Mutating a nanobody against a bleomycin resistance family protein

A phenylalanine with a second phenylalanine directly beside it was the most distinctive residue of this site on the target, a bleomycin resistance family protein from Bacteria candidate phyla. The pair lay on a strand, and the site around them mixed nonpolar side chains with acidic ones.

The target sequence was: MTKLTGITTELMVDDMEKSIDFYREVLGFKIILSEPKSDPFFVILQNGKVDLMLYQRKQFAEEIPSFKKIPVGGSIALYIGVENITSFFDDIKSKVKIIQPLHKTGYGSVEFSCEDYNGYLLMFHEGN

The starting binder, a nanobody, was: EVQLVESGGGLVQPGGSLRLSCTASGMTSYFNIMGWYRQAPGNQRELAATIISEGLPYYADSVKGRFTISRDKNTVYLQMNSLKPEDTAVYYCHLIAIDYNRRVARYWGQGTQVTVSS

The two are predicted to dock like this:
């Protein structure tokens, strides 16, 4: 029986510089890889145990033409665990488009959600 | 330990073709990028072409349309067509490996000389 060994999140972006700025300046991610090192088409961002890969649309569309017309922001959500979620929410709430404000779920977690620069839904949670 | 074994360099006339290959062994990463950098005499090492494990290639503007990168598991190939004297350089196989601890490591081959000369 084949077993899957992992998954890695890759997000297509239209403006790499703006996308990086959002994750770095608003969400506290750091760049752990840029390829090439200047003006990259591909980066890996990290905050704690969370990794995200960003891919420039231009490179995707050169090899997979259907990506040329697919809007960034897709119909996915990233469910992201965070420490001190109330403080985190207070720190960023005025800097992002909040989709669901801070609230307690029926299962004991505290959550909120926002969009990233490209419209990707980020759902932050703590607890449970 | 990770090792990169390159082959395929040589001397060709302008307009000619060469095919480079590089095989990586000893990798423990689950995500990696393989490709080719090149270094002409007196210049800094620059990216020529790279391919991510999902199979999407990237090319520097100076080689786009003339070079084709491809990959079969741990072996990366660079087909170089319509070679120009400006392509003369040492070509280095390049591997970026990312492990389960999210550590990034870069590895280089020993380099193979490509000389385009009339």
């Amino acid at each position: 029986m084949t077993k899957l060994t992992g998954i890695t999140t890759e997000l297509m972006v239209d403006d790499m510089e703006k996308s990086i700025d959002f994750y770095r300046e608003v969400l506290g991610f750091k760049i752990i890889l840029s390829e090439p090192k200047s003006d990259p088409f591909f980066v890996i961002l990290q905050n704690g145990k969370v990794d995200l890969m960003l891919y420039q649309r231009k490179q995707f569309a050169e090899e997979i033409p259907s990506f040329k017309k697919i809007p960034v922001g897709g119909s996915i959500a990233l469910y992201i665990g965070v420490e001190n979620i109330t403080s985190f929410f207070d720190d960023i709430k005025s800097k992002v488009k909040i989709i669901q404000p801070l609230h307690k779920t029926g299962y004991g977690s505290v959550e909120f959600s926002c969009e990233d620069y490209n419209g990707y839904l980020l759902m932050f949670h703590e607890g449970n | 330990e990770v090792q990169l074994v390159e082959s395929g360099g040589g001397l060709v006339q302008p307009g000619g073709s060469l095919r480079l290959s590089c095989t990586a062994s000893g990798m423990t990463s689950y995500f990696n990028i393989m490709g080719w950098y090149r270094q002409a005499p007196g210049n800094q090492r620059e990216l020529a072409a790279t391919i991510i494990s999902e199979g999407l290639p990237y090319y520097a503007d100076s080689v786009k349309g003339r070079f084709t990168i491809s990959r079969d598991k741990n072996t990366v190939y660079l087909q170089m067509n319509s070679l120009k004297p400006e392509d003369t350089a040492v070509y280095y196989c390049h591997l970026i490996a990312i492990d389960y601890n999210r550590r990034v490591a870069r590895y280089w081959g020993q380099g193979t000389q490509v000389t385009v000369s009339s």

Every complex described here was modeled, and every binding outcome was predicted from those models rather than measured. Residues are numbered sequentially along each chain, not by an antibody scheme. Each candidate was made by mutating the best design so far and was compared with it.

The first candidate carried Arg102Thr in CDR3, the binder's third binding loop. The arginine had formed a salt bridge with target Asp51, rested against Gln46 and Lys49, and hydrogen-bonded to the backbone of Gly48 and Lys49. The mutation was predicted to be tolerated, with no real gain, so the starting design stayed. The threonine could not be placed reliably, but the result suggested that the arginine's contacts were worth less than they appeared.

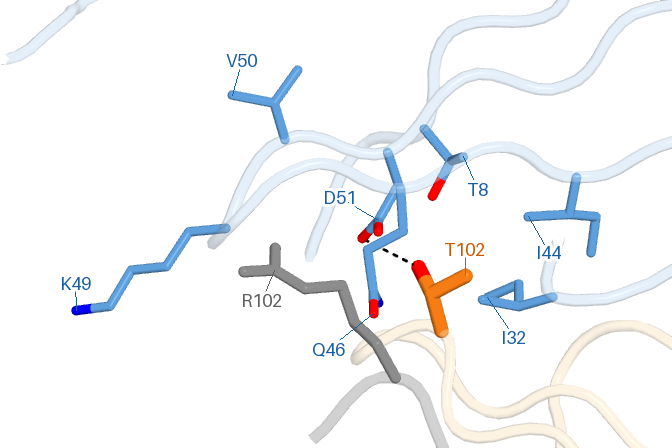
Arg102Thr is shown with the old side chain in gray, the new one in orange and target residues, including Gln46, Lys49 and Asp51, in blue. These views use one predicted model apiece and draw its polar contacts as dashes; the discussion ignores those that don't recur across predictions.

Leu56Ala shortened a CDR2 leucine that had leaned on target Tyr55, Phe60 and Ile64. This was predicted to be advantageous, and the candidate became the best design so far. The alanine sat against target Glu62 and Glu63, and its backbone hydrogen-bonded to Gln59. Some contacts elsewhere disappeared, including a salt bridge from binder Lys64 to target Glu62. The smaller side chain may have let the loop settle differently against this helical stretch.

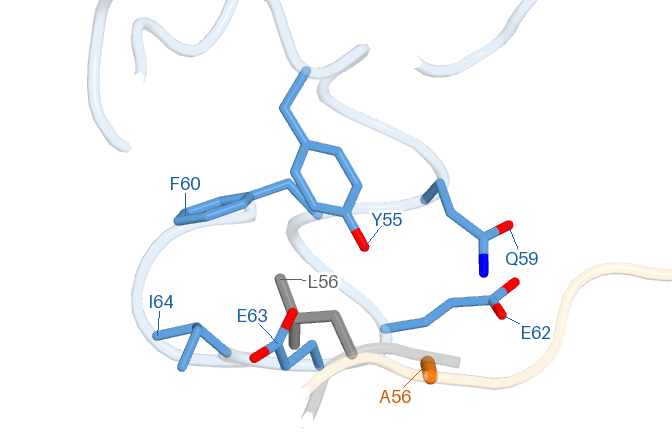
Leu56Ala is shown with target Tyr55, Gln59, Phe60, Glu62, Glu63 and Ile64.

Next door in CDR2, Pro57Gln replaced a proline whose backbone hydrogen-bonded to target Gln59. The change was predicted to be damaging and was dropped. The glutamine's position was uncertain. Because proline restricts the backbone, its loss may have loosened the loop.

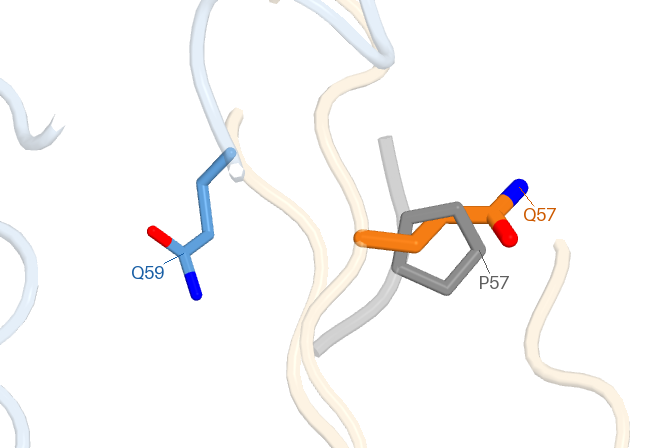
Pro57Gln is shown beside target Gln59.

Tyr58Phe removed the hydroxyl from a CDR2 ring that lay against target Phe41 and Gln59. It was predicted to be tolerated but brought no advance, and the tyrosine stayed. Phenylalanine kept those contacts and also touched target Pro36, so the hydroxyl seemed to contribute little.

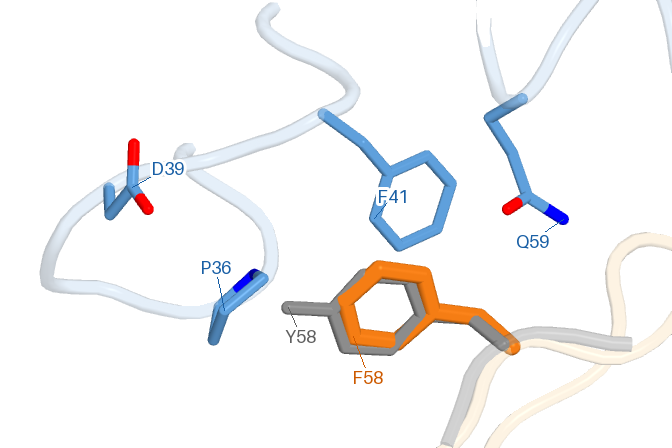
Tyr58Phe is shown with target Pro36, Asp39, Phe41 and Gln59.

In CDR1, Tyr30Asp put an acid in place of a tyrosine that only grazed target Thr8. The prediction was neutral, and the mutation was not kept. The aspartate found no lasting partner, while binder Arg102 lost contact with target Gly48 and Lys49. Position 30 probably lay too near the rim to matter much.

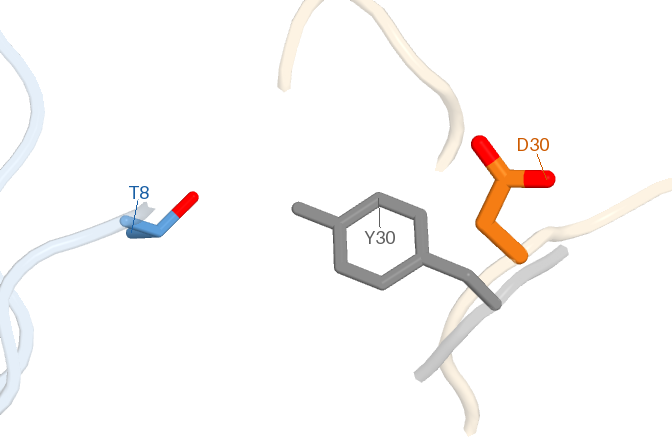
Tyr30Asp is shown near target Thr8.

Ile33Phe enlarged a CDR1 residue that had touched target Phe42. The mutation was predicted to be advantageous and was carried forward. The new ring reached target Glu35 and Phe41 as well as Phe42, and among other shifts, binder Ile98 gained contact with target Leu33. A broad aromatic face probably covered the phenylalanine pair more fully than the branched isoleucine had.

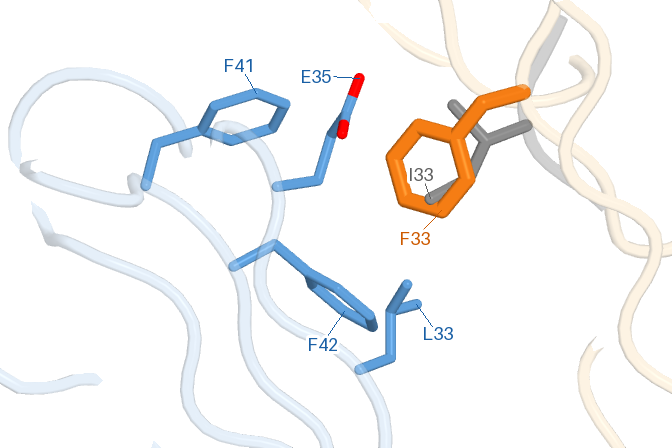
Ile33Phe is shown with target Leu33, Glu35, Phe41 and Phe42.

The next candidate combined Gly55Thr + Tyr58Lys + Arg102Leu. In CDR2, the glycine had brushed target Glu63 and the tyrosine had rested on Pro36, Phe41 and Gln59. In CDR3, the arginine by now lay against target Thr8, Ile44 and Asp51, with a hydrogen bond to Thr8. Together the mutations were predicted to be advantageous, and all three entered the best design so far.

Binder Lys58 still lay along target Pro36 and Phe41, and it added a salt bridge to Asp39 and a hydrogen bond to that residue's backbone. Binder Leu102 kept the arginine's packing without its hydrogen bond, and Thr55 only skimmed target Glu62 and Glu63. Binder Thr50 also shifted from target Phe41 to a hydrogen bond with Glu35. The new charge pair was a plausible source of the gain, but none of these mutations was tested alone.

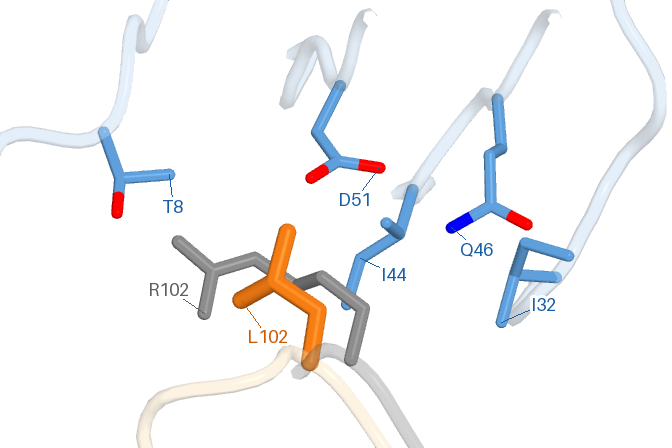
Arg102Leu is shown with target Thr8, Ile32, Ile44, Gln46 and Asp51.

Another candidate combined Phe31Asn + Thr50Arg + Ser53Lys. The CDR1 phenylalanine had nestled against target Phe42 and Met53, while in CDR2 the threonine had hydrogen-bonded to target Glu35 and the serine had scarcely reached Glu63. This set was predicted to be severely damaging and was discarded. None of the new side chains could be located with confidence, and this candidate alone could not show which was responsible.

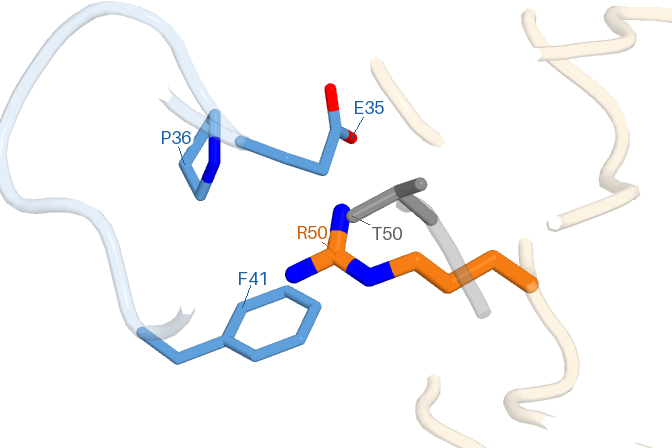
Thr50Arg is shown with target Glu35, Pro36 and Phe41.

Phe33Trp enlarged the CDR1 ring that contacted target Glu35, Phe41 and Phe42. It was predicted to be strongly damaging, so phenylalanine remained. The model gave no dependable placement for tryptophan, whose double ring may have exceeded the available room.

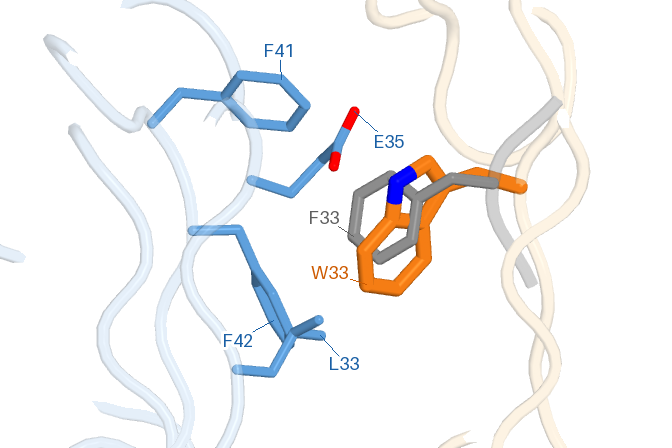
Phe33Trp is shown amid target Leu33, Glu35, Phe41 and Phe42.

Thr50Arg was then tried alone, replacing the CDR2 threonine that touched and hydrogen-bonded to target Glu35. By itself it was predicted to be severely damaging, and it was rejected. The arginine had no reliable pose. A positive charge near a glutamate looks attractive, but the long side chain probably did not fit. This mutation could have accounted for the loss with Phe31Asn + Thr50Arg + Ser53Lys, although that did not show the other two to be harmless.

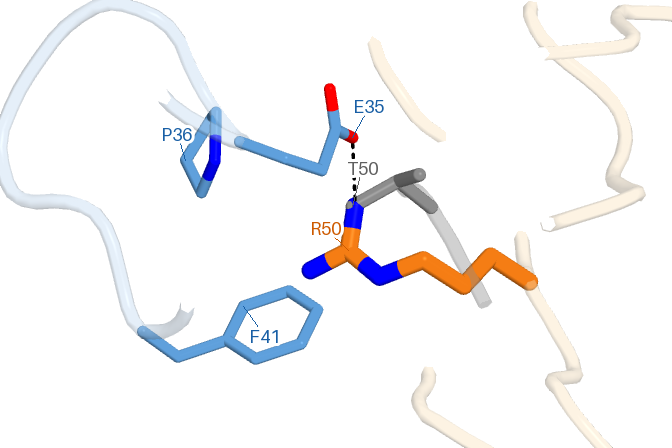
Thr50Arg is shown beside target Glu35, Pro36 and Phe41.

Ile52Lys introduced a charge where a CDR2 isoleucine had rested on target Phe41. Predicted to be advantageous, this candidate became the best design so far. The lysine lay against target Phe41, Phe42 and Tyr55 and formed a salt bridge with Glu63. Lysine has a hydrocarbon stem and a charged tip, which probably suited a place where aromatic rings lay next to an acid.

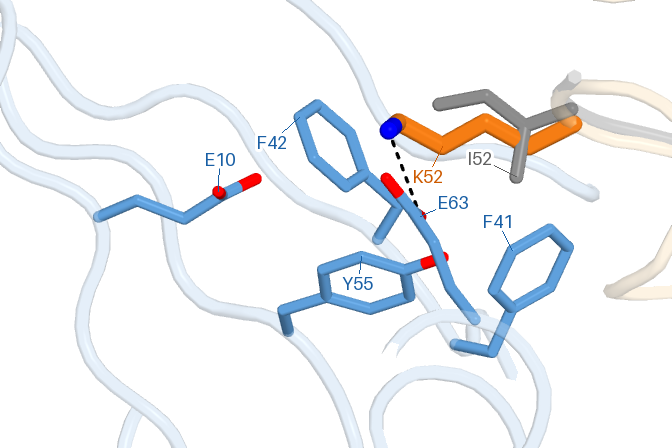
Ile52Lys is shown with target Glu10, Phe41, Phe42, Tyr55 and Glu63.

Tyr30Ser revisited the CDR1 tyrosine, which by then had no persistent contact with the target. Serine was predicted to be tolerated, without benefit, and was not adopted. It had no stable partner either, and binder Leu102 lost its touch on target Thr8. As with aspartate, the position appeared to be peripheral.

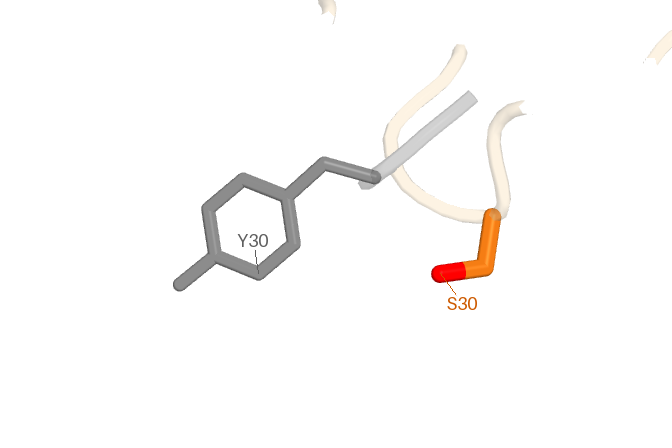
Tyr30Ser is shown with the old binder laid onto the new pose and no target residue near enough to draw.

Phe33Lys exchanged the CDR1 ring, now contacting target Leu33, Glu35, Phe41 and Phe42, for a flexible, positively charged chain. The exchange was predicted to be highly damaging and was set aside. No trustworthy pose emerged for the lysine. Any attraction to target Glu35 presumably failed to repay the lost ring packing and the cost of putting a charge among nonpolar groups.

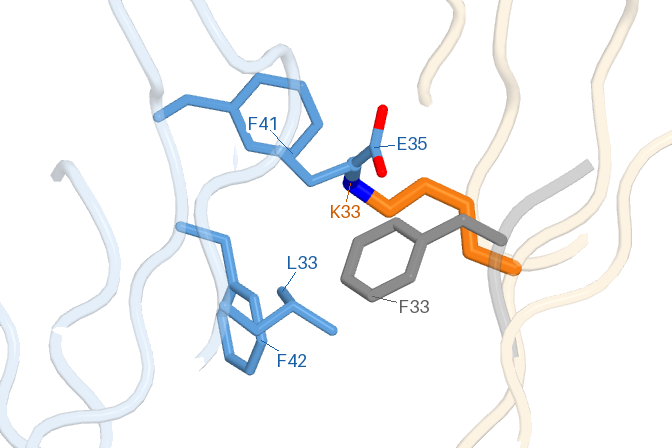
Phe33Lys is shown with target Leu33, Glu35, Phe41 and Phe42.

Thr50Tyr placed a larger hydroxyl-bearing residue where the CDR2 threonine hydrogen-bonded to target Glu35. It was predicted to be strongly damaging, and threonine was retained. Yet the tyrosine kept both the hydrogen bond and the packing, and binder Arg106 gained a salt bridge to the same glutamate. The contacts did not explain the loss, though the similar result with arginine pointed to a size limit.

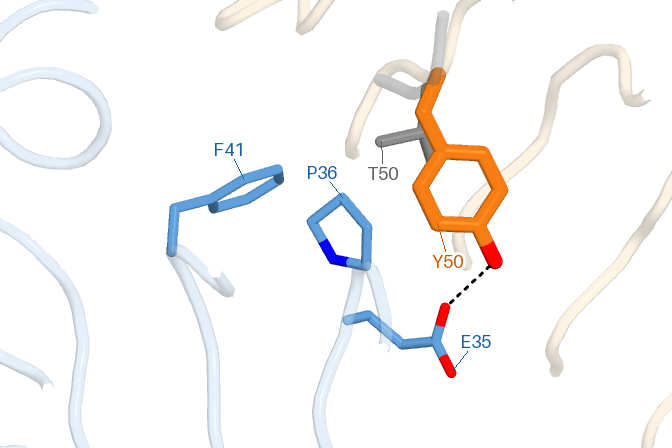
Thr50Tyr is shown with target Glu35, Pro36 and Phe41.

In CDR3, Ile98Val trimmed a side chain that pressed against target Leu33 and Ile44. The trim was predicted to be tolerated, leaving the best design so far unchanged. Valine made only glancing contact with those residues, so close packing here seemed to add little.

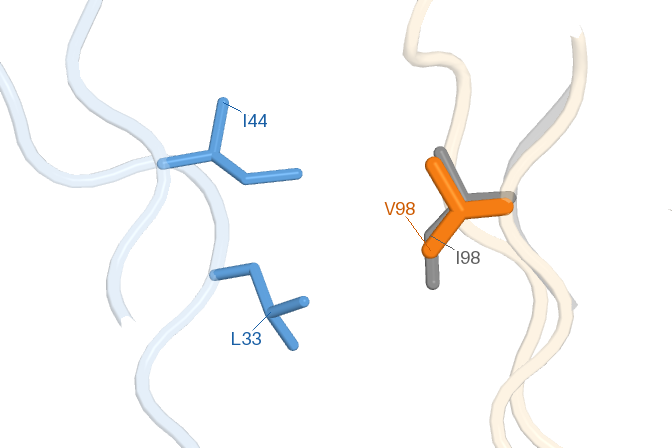
Ile98Val is shown beside target Leu33 and Ile44.

Lys52Thr shortened the CDR2 residue that spanned target Phe41, Phe42 and Tyr55 and paired with Glu63. This was predicted to be severely damaging, and lysine stayed. Threonine touched target Phe41 and hydrogen-bonded to Glu63 but missed the other rings, while binder Phe31 lost contact with target Met53. Like the earlier isoleucine, threonine lacked both lysine's reach and its charge, and either could have mattered.

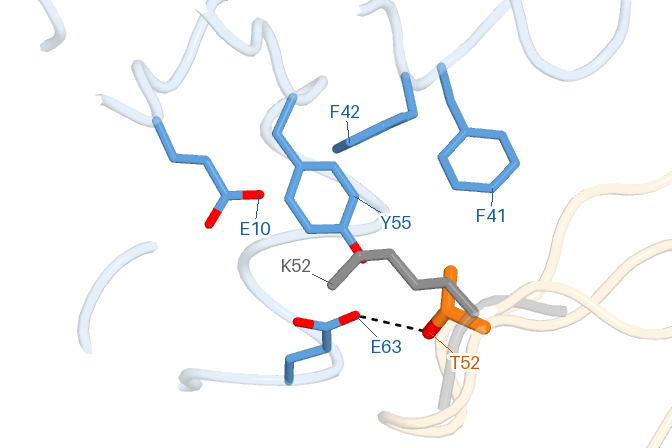
Lys52Thr is shown with target Glu10, Phe41, Phe42, Tyr55 and Glu63.

Phe31Tyr added a hydroxyl to the CDR1 ring lying against target Phe42 and Met53. The addition was predicted to be damaging and was not kept. Tyrosine hydrogen-bonded to target Glu10 and still touched Met53, but it left Phe42. The new bond apparently did not make up for the lost nonpolar contact.

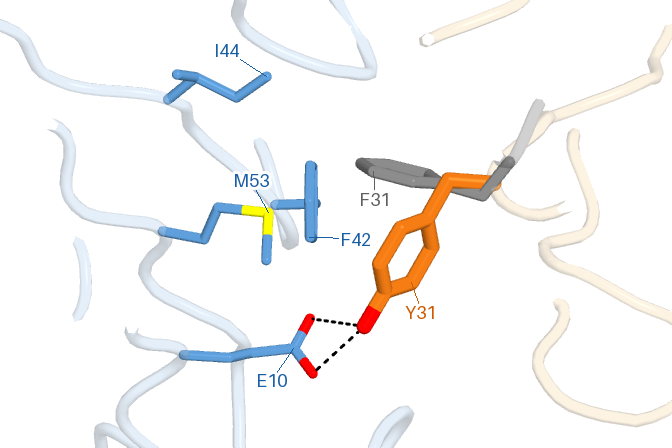
Phe31Tyr is shown with target Glu10, Phe42, Ile44 and Met53.

Phe31Met swapped the same ring, with its contacts to target Phe42 and Met53, for a flexible nonpolar chain. Methionine was predicted to be tolerated, with no clear gain, so phenylalanine stayed. Both contacts survived, suggesting that this position needed nonpolar packing more than an aromatic ring.

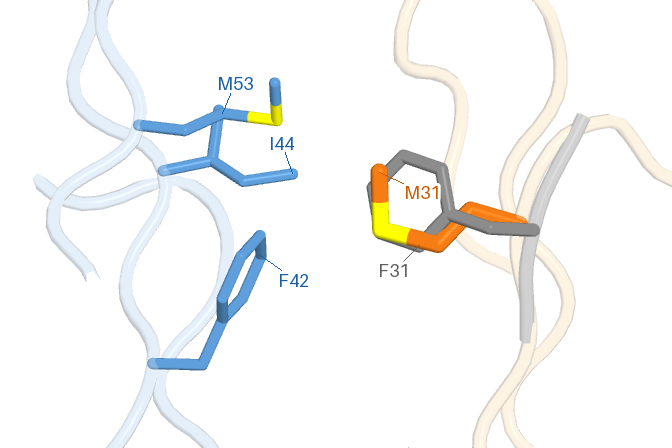
Phe31Met is shown with target Phe42, Ile44 and Met53.

The best design overall was the one that emerged with Ile52Lys, carrying Ile33Phe + Ile52Lys + Gly55Thr + Leu56Ala + Tyr58Lys + Arg102Leu. Relative to the start, this set was predicted to be highly advantageous, and its interface was modeled with confidence.

Its sequence was: EVQLVESGGGLVQPGGSLRLSCTASGMTSYFNFMGWYRQAPGNQRELAATIKSETAPKYADSVKGRFTISRDKNTVYLQMNSLKPEDTAVYYCHLIAIDYNLRVARYWGQGTQVTVSS

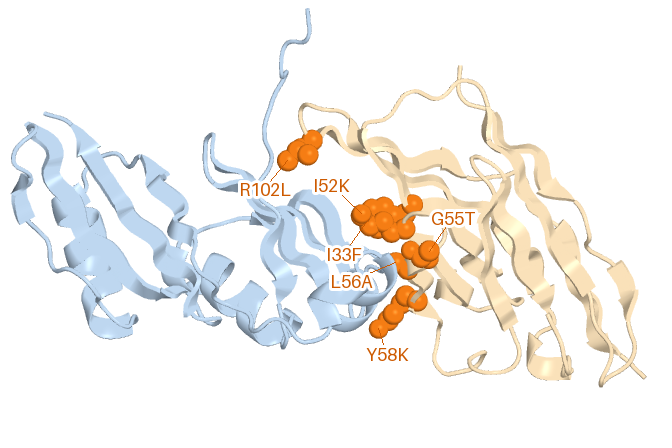
The whole final complex is shown with the target in pale blue, the binder in pale orange and the side chains that differ from the start as orange spheres.

Against this target, the predictions favored a binder that covered target Phe41 and Phe42 with well-fitted side chains and met the surrounding acids with polar ones. In the binder's CDR1, that meant phenylalanine at position 33 and a nonpolar residue, phenylalanine or methionine, at 31. In CDR2, it meant lysine at 52 to cross the rings and reach target Glu63, a compact threonine at 50 beside target Glu35, a small alanine at 56 and proline at 57. Binder Lys58, paired with target Asp39, was favored as part of a combination. Binder positions 30, 98 and 102 accepted the replacements tried.

The predictions argued against bulky residues at binder position 50, tryptophan or lysine at 33, a short uncharged side chain at 52, tyrosine at 31 and glutamine at 57. An added charge or hydrogen bond appeared to help only where the packing on the target's phenylalanine pair was preserved.